# Fitting a helical minibinder to a Clostridium DUF488 protein

A surface of loops and short helical stretches, rich in tyrosine and lysine, poses a mixed chemical problem. Both side chains combine a nonpolar body with a polar tip, so a partner must cover the one while leaving the other paired or in water. The target here, a DUF488 domain-containing protein from Clostridium, presents such a surface to a minibinder of 75 residues.

Target sequence: MDRRVIYTIGHSNYSLETLNEMIKKYNIDVIVDVRGTPYSKYNIQYNLNVIRENLKQFGLSYIYMGKEFGAQREKREYYINEGYADFKKVVKDDKFKKGIERLKDGCDKGYTICLLGAKQNPIECHRFALVALALEKEGFEVKNIVHSGEIKSNYELEEELIDRYFDRNDINFYSILEGEKSREEYLNESIEKMNREIGFRLEKLKEKGYKL

Starting binder sequence: GLSEEEKKQKQIKMAARQIMAEAKQIIAEGKEENKDELKLVLGNLNEDKDDFKAQLSDEERAELDALLKVHEKMN

A model of the two together, with the target as the first chain:
């Protein structure tokens, strides 16, 4: 069997018409929503009940999988001491693993799946750093639809993420003495920095009224 | 036309009414299988409650407060 393919997109403030135009050229059948909080006071076209109903007019199925793939967890063990969800721990959650198996099953049944996150830029969103990277480790080819409507690979986005935090071309006295970091080391450190910036905050659960 | 601020306020009001209606519908259906969805909807109402209350009438605020009590009891 050929490699499983999955798409991702960030909804930003796009109209649902615009979203459909961006994805229809890739023959997407199913939108899988990975947002932990599928409600927006500003982009109400993406609120759960609205998007679920209105995607039908485009022949798209909608599945909410934010419990599986959202960064939010309801147990403190998934949070580091600074109070944000640790992506390395979230990927080990049974709900996350079951979500991966459900996506594999959908692909094997012939559905073309696109993951839906909120942020336009994938390197600012958990859909890339948490979900897309985990899927690649599970053997998926991930095709990230960006604002232009074109595809970027996970590799291309990893390069952009590293360049966000590091200047790998800055050779100086200290880098010569300490040795050059591998790409894998740069990537891991970049993911850790991104996770600190965007990881779901424990205090945000309290604002939602959850008790931990 | 409306200013950008007035458009945002109108969107917040519409979002509050829409999310409250969804919560009331889930409660009225009373299905155990929808319990997690209800928790999610009510959690989002609680997160933005001050913004919603700022745009709602006194009668709507009372309805919101009643829904927030359901959320509190669930958690």
């Amino acid at each position: 069997m050929d490699r499983r393919v999955i798409y991702t997109i960030g909804h930003s403030n796009y109209s649902l018409e615009t979203l459909n135009e961006m994805i229809k050229k890739y023959n997407i059948d199913v939108i899988v929503d990975v947002r932990g909080t599928p409600y927006s006071k500003y982009n109400i076209q993406y609120n759960l009940n609205v998007i679920r109903e209105n995607l039908k007019q485009f022949g798209l199925s909608y599945i909410y999988m934010g419990k599986e793939f959202g960064a939010q967890r309801e147990k403190r063990e998934y949070y580091i001491n600074e109070g944000y969800a640790d992506f390395k721990k979230v990927v080990k959650d049974d709900k996350f693993k079951k979500g991966i198996e459900r996506l594999k099953d959908g692909c094997d049944k012939g559905y073309t799946i696109c993951l839906l996150g909120a942020k336009q830029n994938p390197i600012e969103c958990h859909r890339f750093a948490l979900v897309a990277l985990a899927l690649e480790k599970e053997g998926f080819e991930v095709k990230n639809i960006v604002h232009s409507g074109e595809i970027k690979s996970n590799y291309e986005l990893e390069e952009e993420l590293i360049d966000r935090y590091f200047d790998r071309n800055d050779i100086n006295f200290y880098s010569i003495l300490e040795g050059e970091k591998s790409r894998e080391e740069y990537l891991n450190e970049s993911i850790e920095k991104m996770n600190r910036e965007i990881g779901f905050r424990l205090e945000k659960l309290k604002e939602k009224g959850y008790k931990l | 036309g409306l200013s950008e601020e007035e458009k945002k306020q109108k969107q917040i009001k519409m979002a509050a009414r829409q999310i409250m209606a969804e919560a009331k519908q889930i409660i009225a259906e009373g299905k155990e299988e929808n319990k997690d969805e209800l928790k999610l909807v009510l959690g989002n109402l609680n997160e933005d409650k001050d913004d919603f209350k700022a745009q709602l009438s006194d009668e709507e605020r009372a309805e919101l407060d009643a829904l927030l009590k359901v959320h509190e009891k669930m958690n």

All structures and effects on binding come from a computer model's assessment of the interface, with nothing measured experimentally. Each candidate carries one mutation in the binder and is compared with the reference, the best design so far. The first reference is the starting design, which has no reliably predicted position on the target.

## Positions across the binder's three helices

The first candidate changes A to E at position 15, in helix 1, and is predicted to be damaging. A methyl group gives way to a longer, negatively charged side chain. Neither version docks convincingly, so no contact can be blamed.

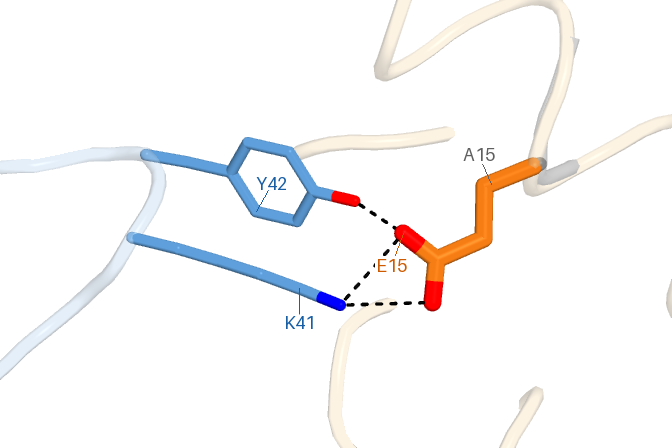
A to E at position 15, with the old binder laid onto the new pose, the old side chain in gray, the new one in orange, and target K41 and Y42 in blue. Here and below, any dashes link polar atoms that lie close in one sampled model; the text goes by what most predictions agree on, which may be fewer bonds.

With H to Y at position 71, in helix 3, predicted affinity is lower. Tyrosine offers a larger ring and different hydrogen bonding, but the binder's placement remains uncertain.

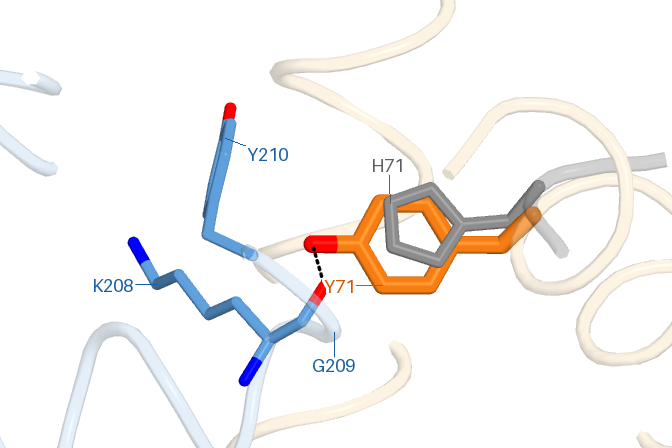
H to Y at position 71, beside target K208, G209 and Y210.

Changing K to A at position 39, in helix 2, is also predicted to be damaging. The mutation removes a positive charge and most of the side chain, although without a dependable pose neither loss can be tied to the result.

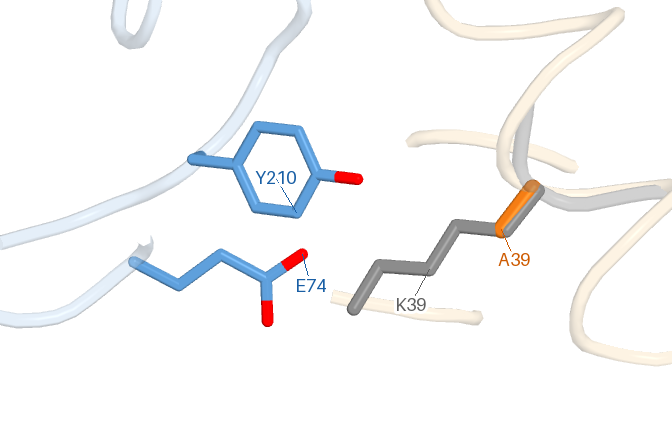
K to A at position 39, with target E74 and Y210.

Back in helix 1, Q to H at position 18 lowers predicted affinity. A flexible amide becomes a rigid ring, and the complex is still too poorly defined to show why that matters.

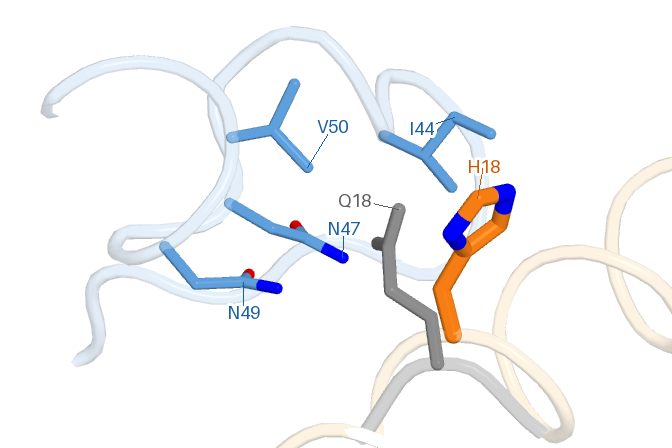
Q to H at position 18, with target I44, N47, N49 and V50.

The next candidate, Q to V at position 11 in the same helix, is predicted to be damaging. Valine's side chain cannot form hydrogen bonds and suits a helix less well. Either property might contribute, but there are no trustworthy contacts to consult.

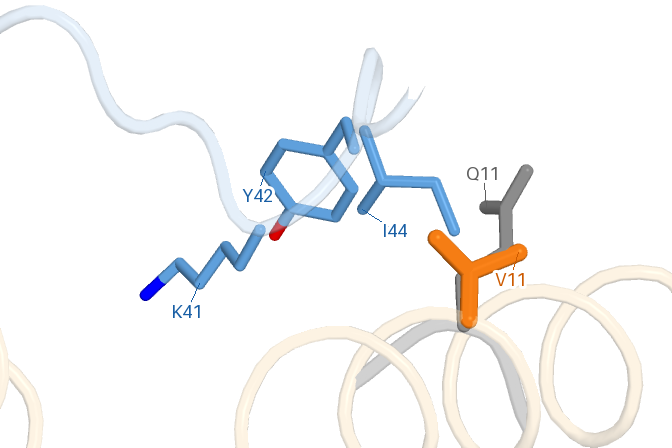
Q to V at position 11, near target K41, Y42 and I44.

For D to N at position 48, in helix 2, predicted affinity is again lower. The mutation preserves size and removes a negative charge, which suggests that the charge is useful, though the docking stays unresolved. The starting design remains the reference.

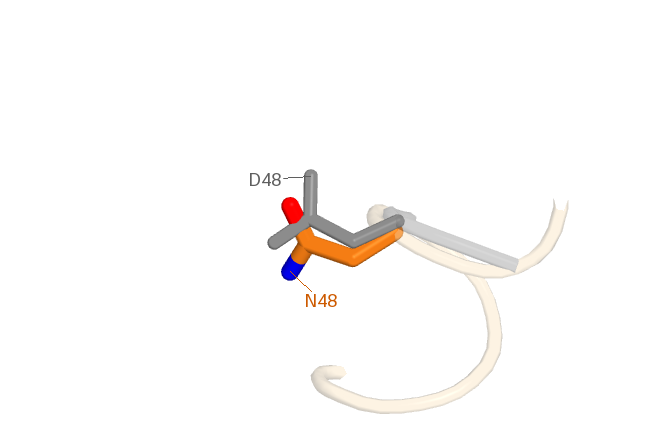
D to N at position 48, with the old binder laid onto the new pose and no target residue near enough to draw.

## Helix 1 and the target's K41–Y42 loop

Replacing I with V at position 12 is predicted to be strongly advantageous. The binder now adopts a well-defined pose, with V12 resting against target K41 and Y42. Valine keeps the branched, hydrophobic character of isoleucine but is one carbon smaller, so it plausibly lets helix 1 settle closer to the loop. This candidate becomes the reference.

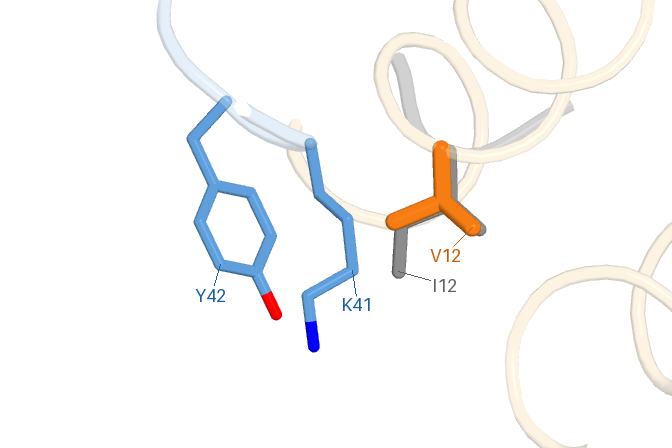
I to V at position 12, with target K41 and Y42.

One helical turn away, K to F at position 8 makes predicted affinity much lower. In the reference, binder K8 lies against target Y42; with phenylalanine, the complex loses its defined arrangement. Pairing two aromatic rings can look attractive, but a rigid ring may not fit where a flexible, charged chain does.

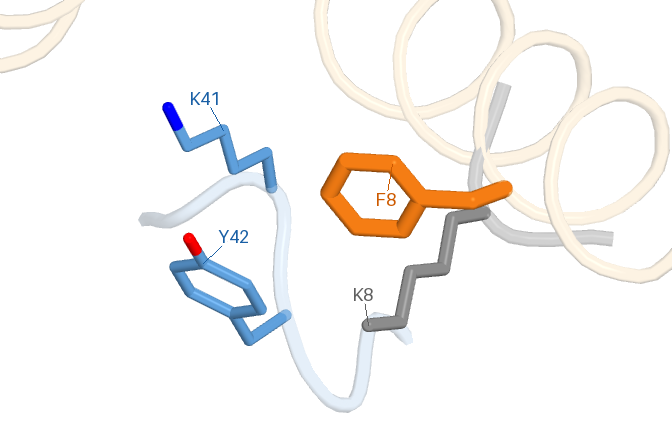
K to F at position 8, beside target K41 and Y42.

## Helix 2 and the target's C-terminal end

The mutation N to I at position 46 is predicted to be damaging. Binder N46 hydrogen-bonds to the backbone of target E207 and touches target K208, whereas isoleucine keeps only the K208 contact.

The disturbance also spreads. Binder K39 loses its salt bridge to target E74 and a backbone hydrogen bond with target Y210, and binder E47 loses its main-chain hydrogen bond to target E207. A new contact between binder H71 and target G209 apparently does not compensate. Asparagine probably helps align this polar network, and it is retained.

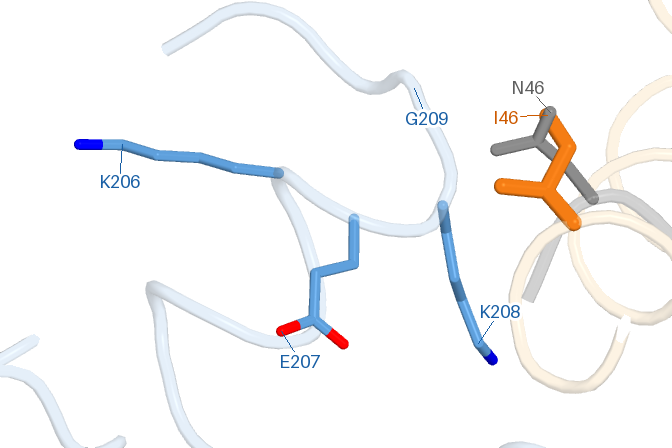
N to I at position 46, with target K206, E207, K208 and G209.

## Along the contact face of helix 1

Predicted affinity after Q to M at position 18 is much lower. Binder Q18 hydrogen-bonds to target N47 and leans on target V50, while the methionine variant cannot be placed reliably. Methionine has similar reach but lacks the amide. Since histidine also fares worse here in the starting design, the position seems to favor glutamine's particular hydrogen-bonding geometry.

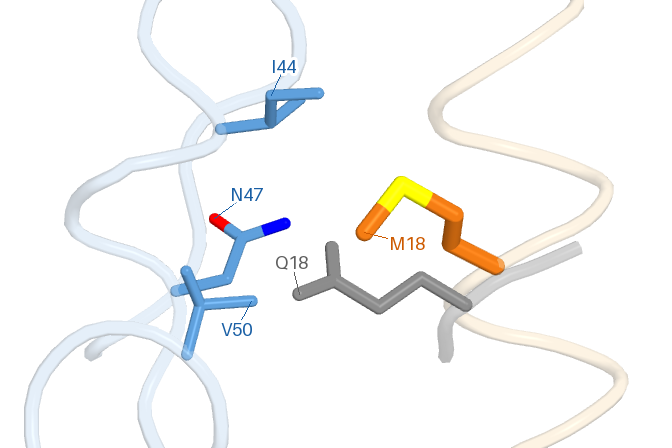
Q to M at position 18, with target I44, N47 and V50.

Changing K to I at position 8 is predicted to be severely damaging. As with phenylalanine, the pose that brings this residue against target Y42 is no longer well defined. An aromatic and an aliphatic replacement both fare badly, suggesting that lysine's charge or flexibility supplies something that hydrophobicity cannot.

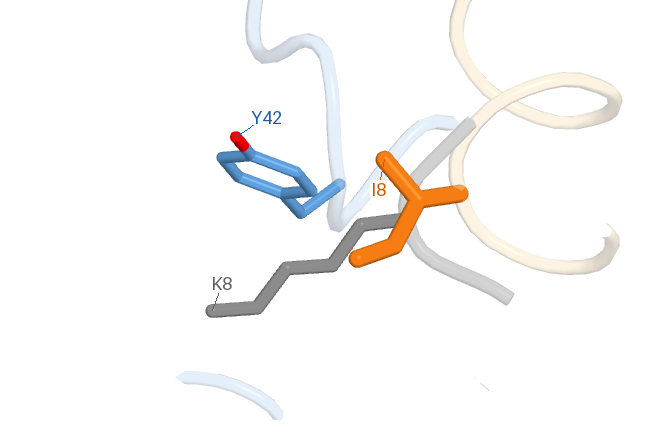
K to I at position 8, next to target Y42.

Farther along the helix, E to H at position 22 is predicted to be advantageous. Both residues hydrogen-bond to target Y39 and sit against target Y39 and N49, so the contacts alone do not explain the gain. A largely neutral ring may be easier to bury beside tyrosine than a carboxylate. The new reference carries V12 and H22.

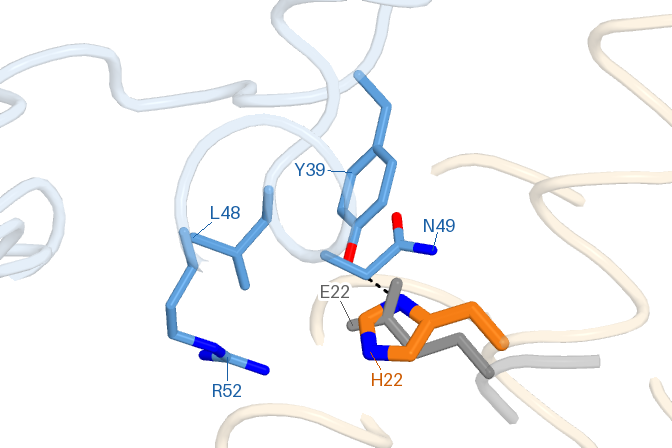
E to H at position 22, with target Y39, L48, N49 and R52.

## The surface of helix 3

The charge reversal K to E at position 69 is predicted to be tolerated, with essentially no change. Neither side chain makes a lasting contact with the target, which probably explains the indifference. The reference keeps K69.

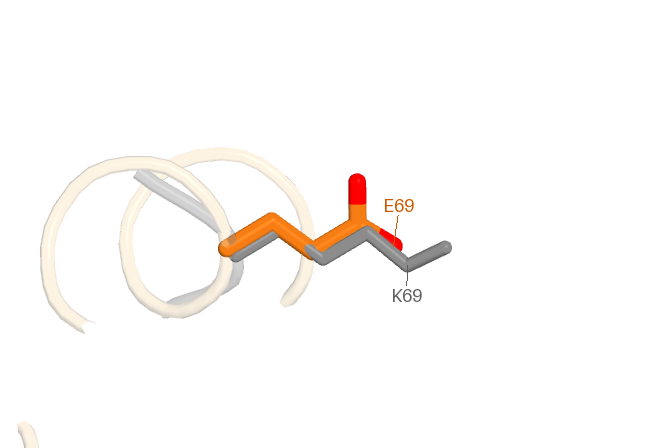
K to E at position 69, with no target residue close enough to show.

## Around the target's T37–K41 loop

With N to F at position 44, in helix 2, predicted affinity is much higher. Asparagine touches only target Y39, whereas phenylalanine spreads across target T37, Y39, S40 and K41. Binder I19 loses its contact with Y39, but the broader coverage of the loop appears to outweigh this. F44 joins V12 and H22 in the reference.

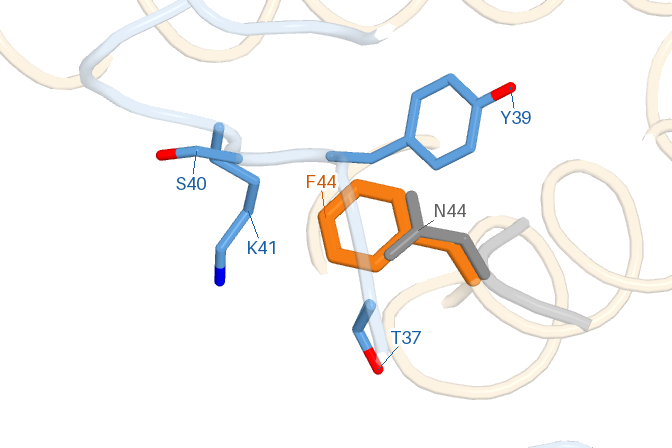
N to F at position 44, with target T37, Y39, S40 and K41.

In helix 1, A to L at position 15 is predicted to be strongly damaging. Alanine's methyl group sits against target K41, and with leucine the binder no longer docks convincingly. Glutamate is also unfavorable here in the starting design. The two replacements differ in polarity but are both larger than alanine, so limited room is the likeliest explanation.

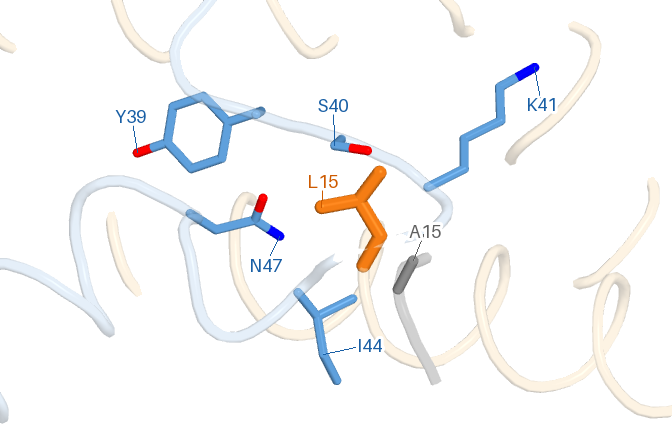
A to L at position 15, with target Y39, S40, K41, I44 and N47.

## The interface as a whole

The best design combines I to V at position 12, E to H at position 22 and N to F at position 44. It has a well-defined modelled interface and much higher predicted affinity than the starting design.

Final binder sequence: GLSEEEKKQKQVKMAARQIMAHAKQIIAEGKEENKDELKLVLGFLNEDKDDFKAQLSDEERAELDALLKVHEKMN

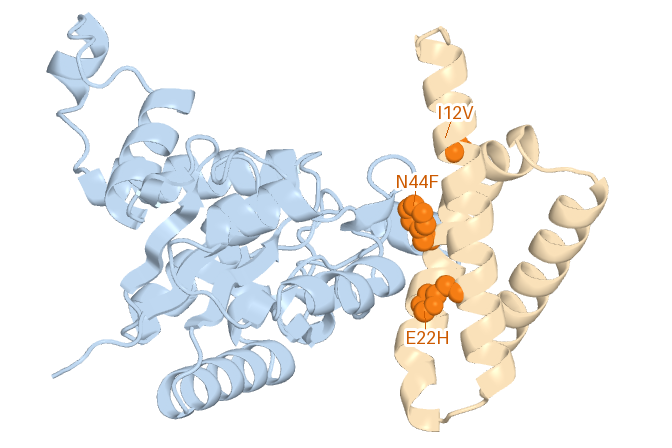
The final complex, with the target in pale blue, the binder in pale orange and the side chains that differ from the start as orange spheres.

The predictions favor a binder that surrounds the target's T37–Y42 loop with side chains of well-matched size: small, nonpolar V12 and A15 on helix 1, and a broad aromatic F44 on helix 2. Polar residues flank this packing. Binder K8 and Q11 meet target Y42, Q18 offers an amide to target N47, and H22 offers a hydrogen-bonding ring to target Y39.

Helix 2 adds complementary charges, although most are not varied here. In the modelled complex, binder D36 pairs with target K67, E37 with R52, K39 with E74, E47 with K204 and K208, and both D48 and D51 with K41. Binder N46 and H71 hydrogen-bond to the backbone near the target's C terminus.

The predictions argue against extra bulk at binder positions 12 and 15, hydrophobic replacements at 8, 11, 18 and 46, loss of charge at 39 and 48, and tyrosine at 71. They favor added nonpolar surface where the loop has room for it, as at position 44, with the surrounding hydrogen bonds and salt bridges left intact.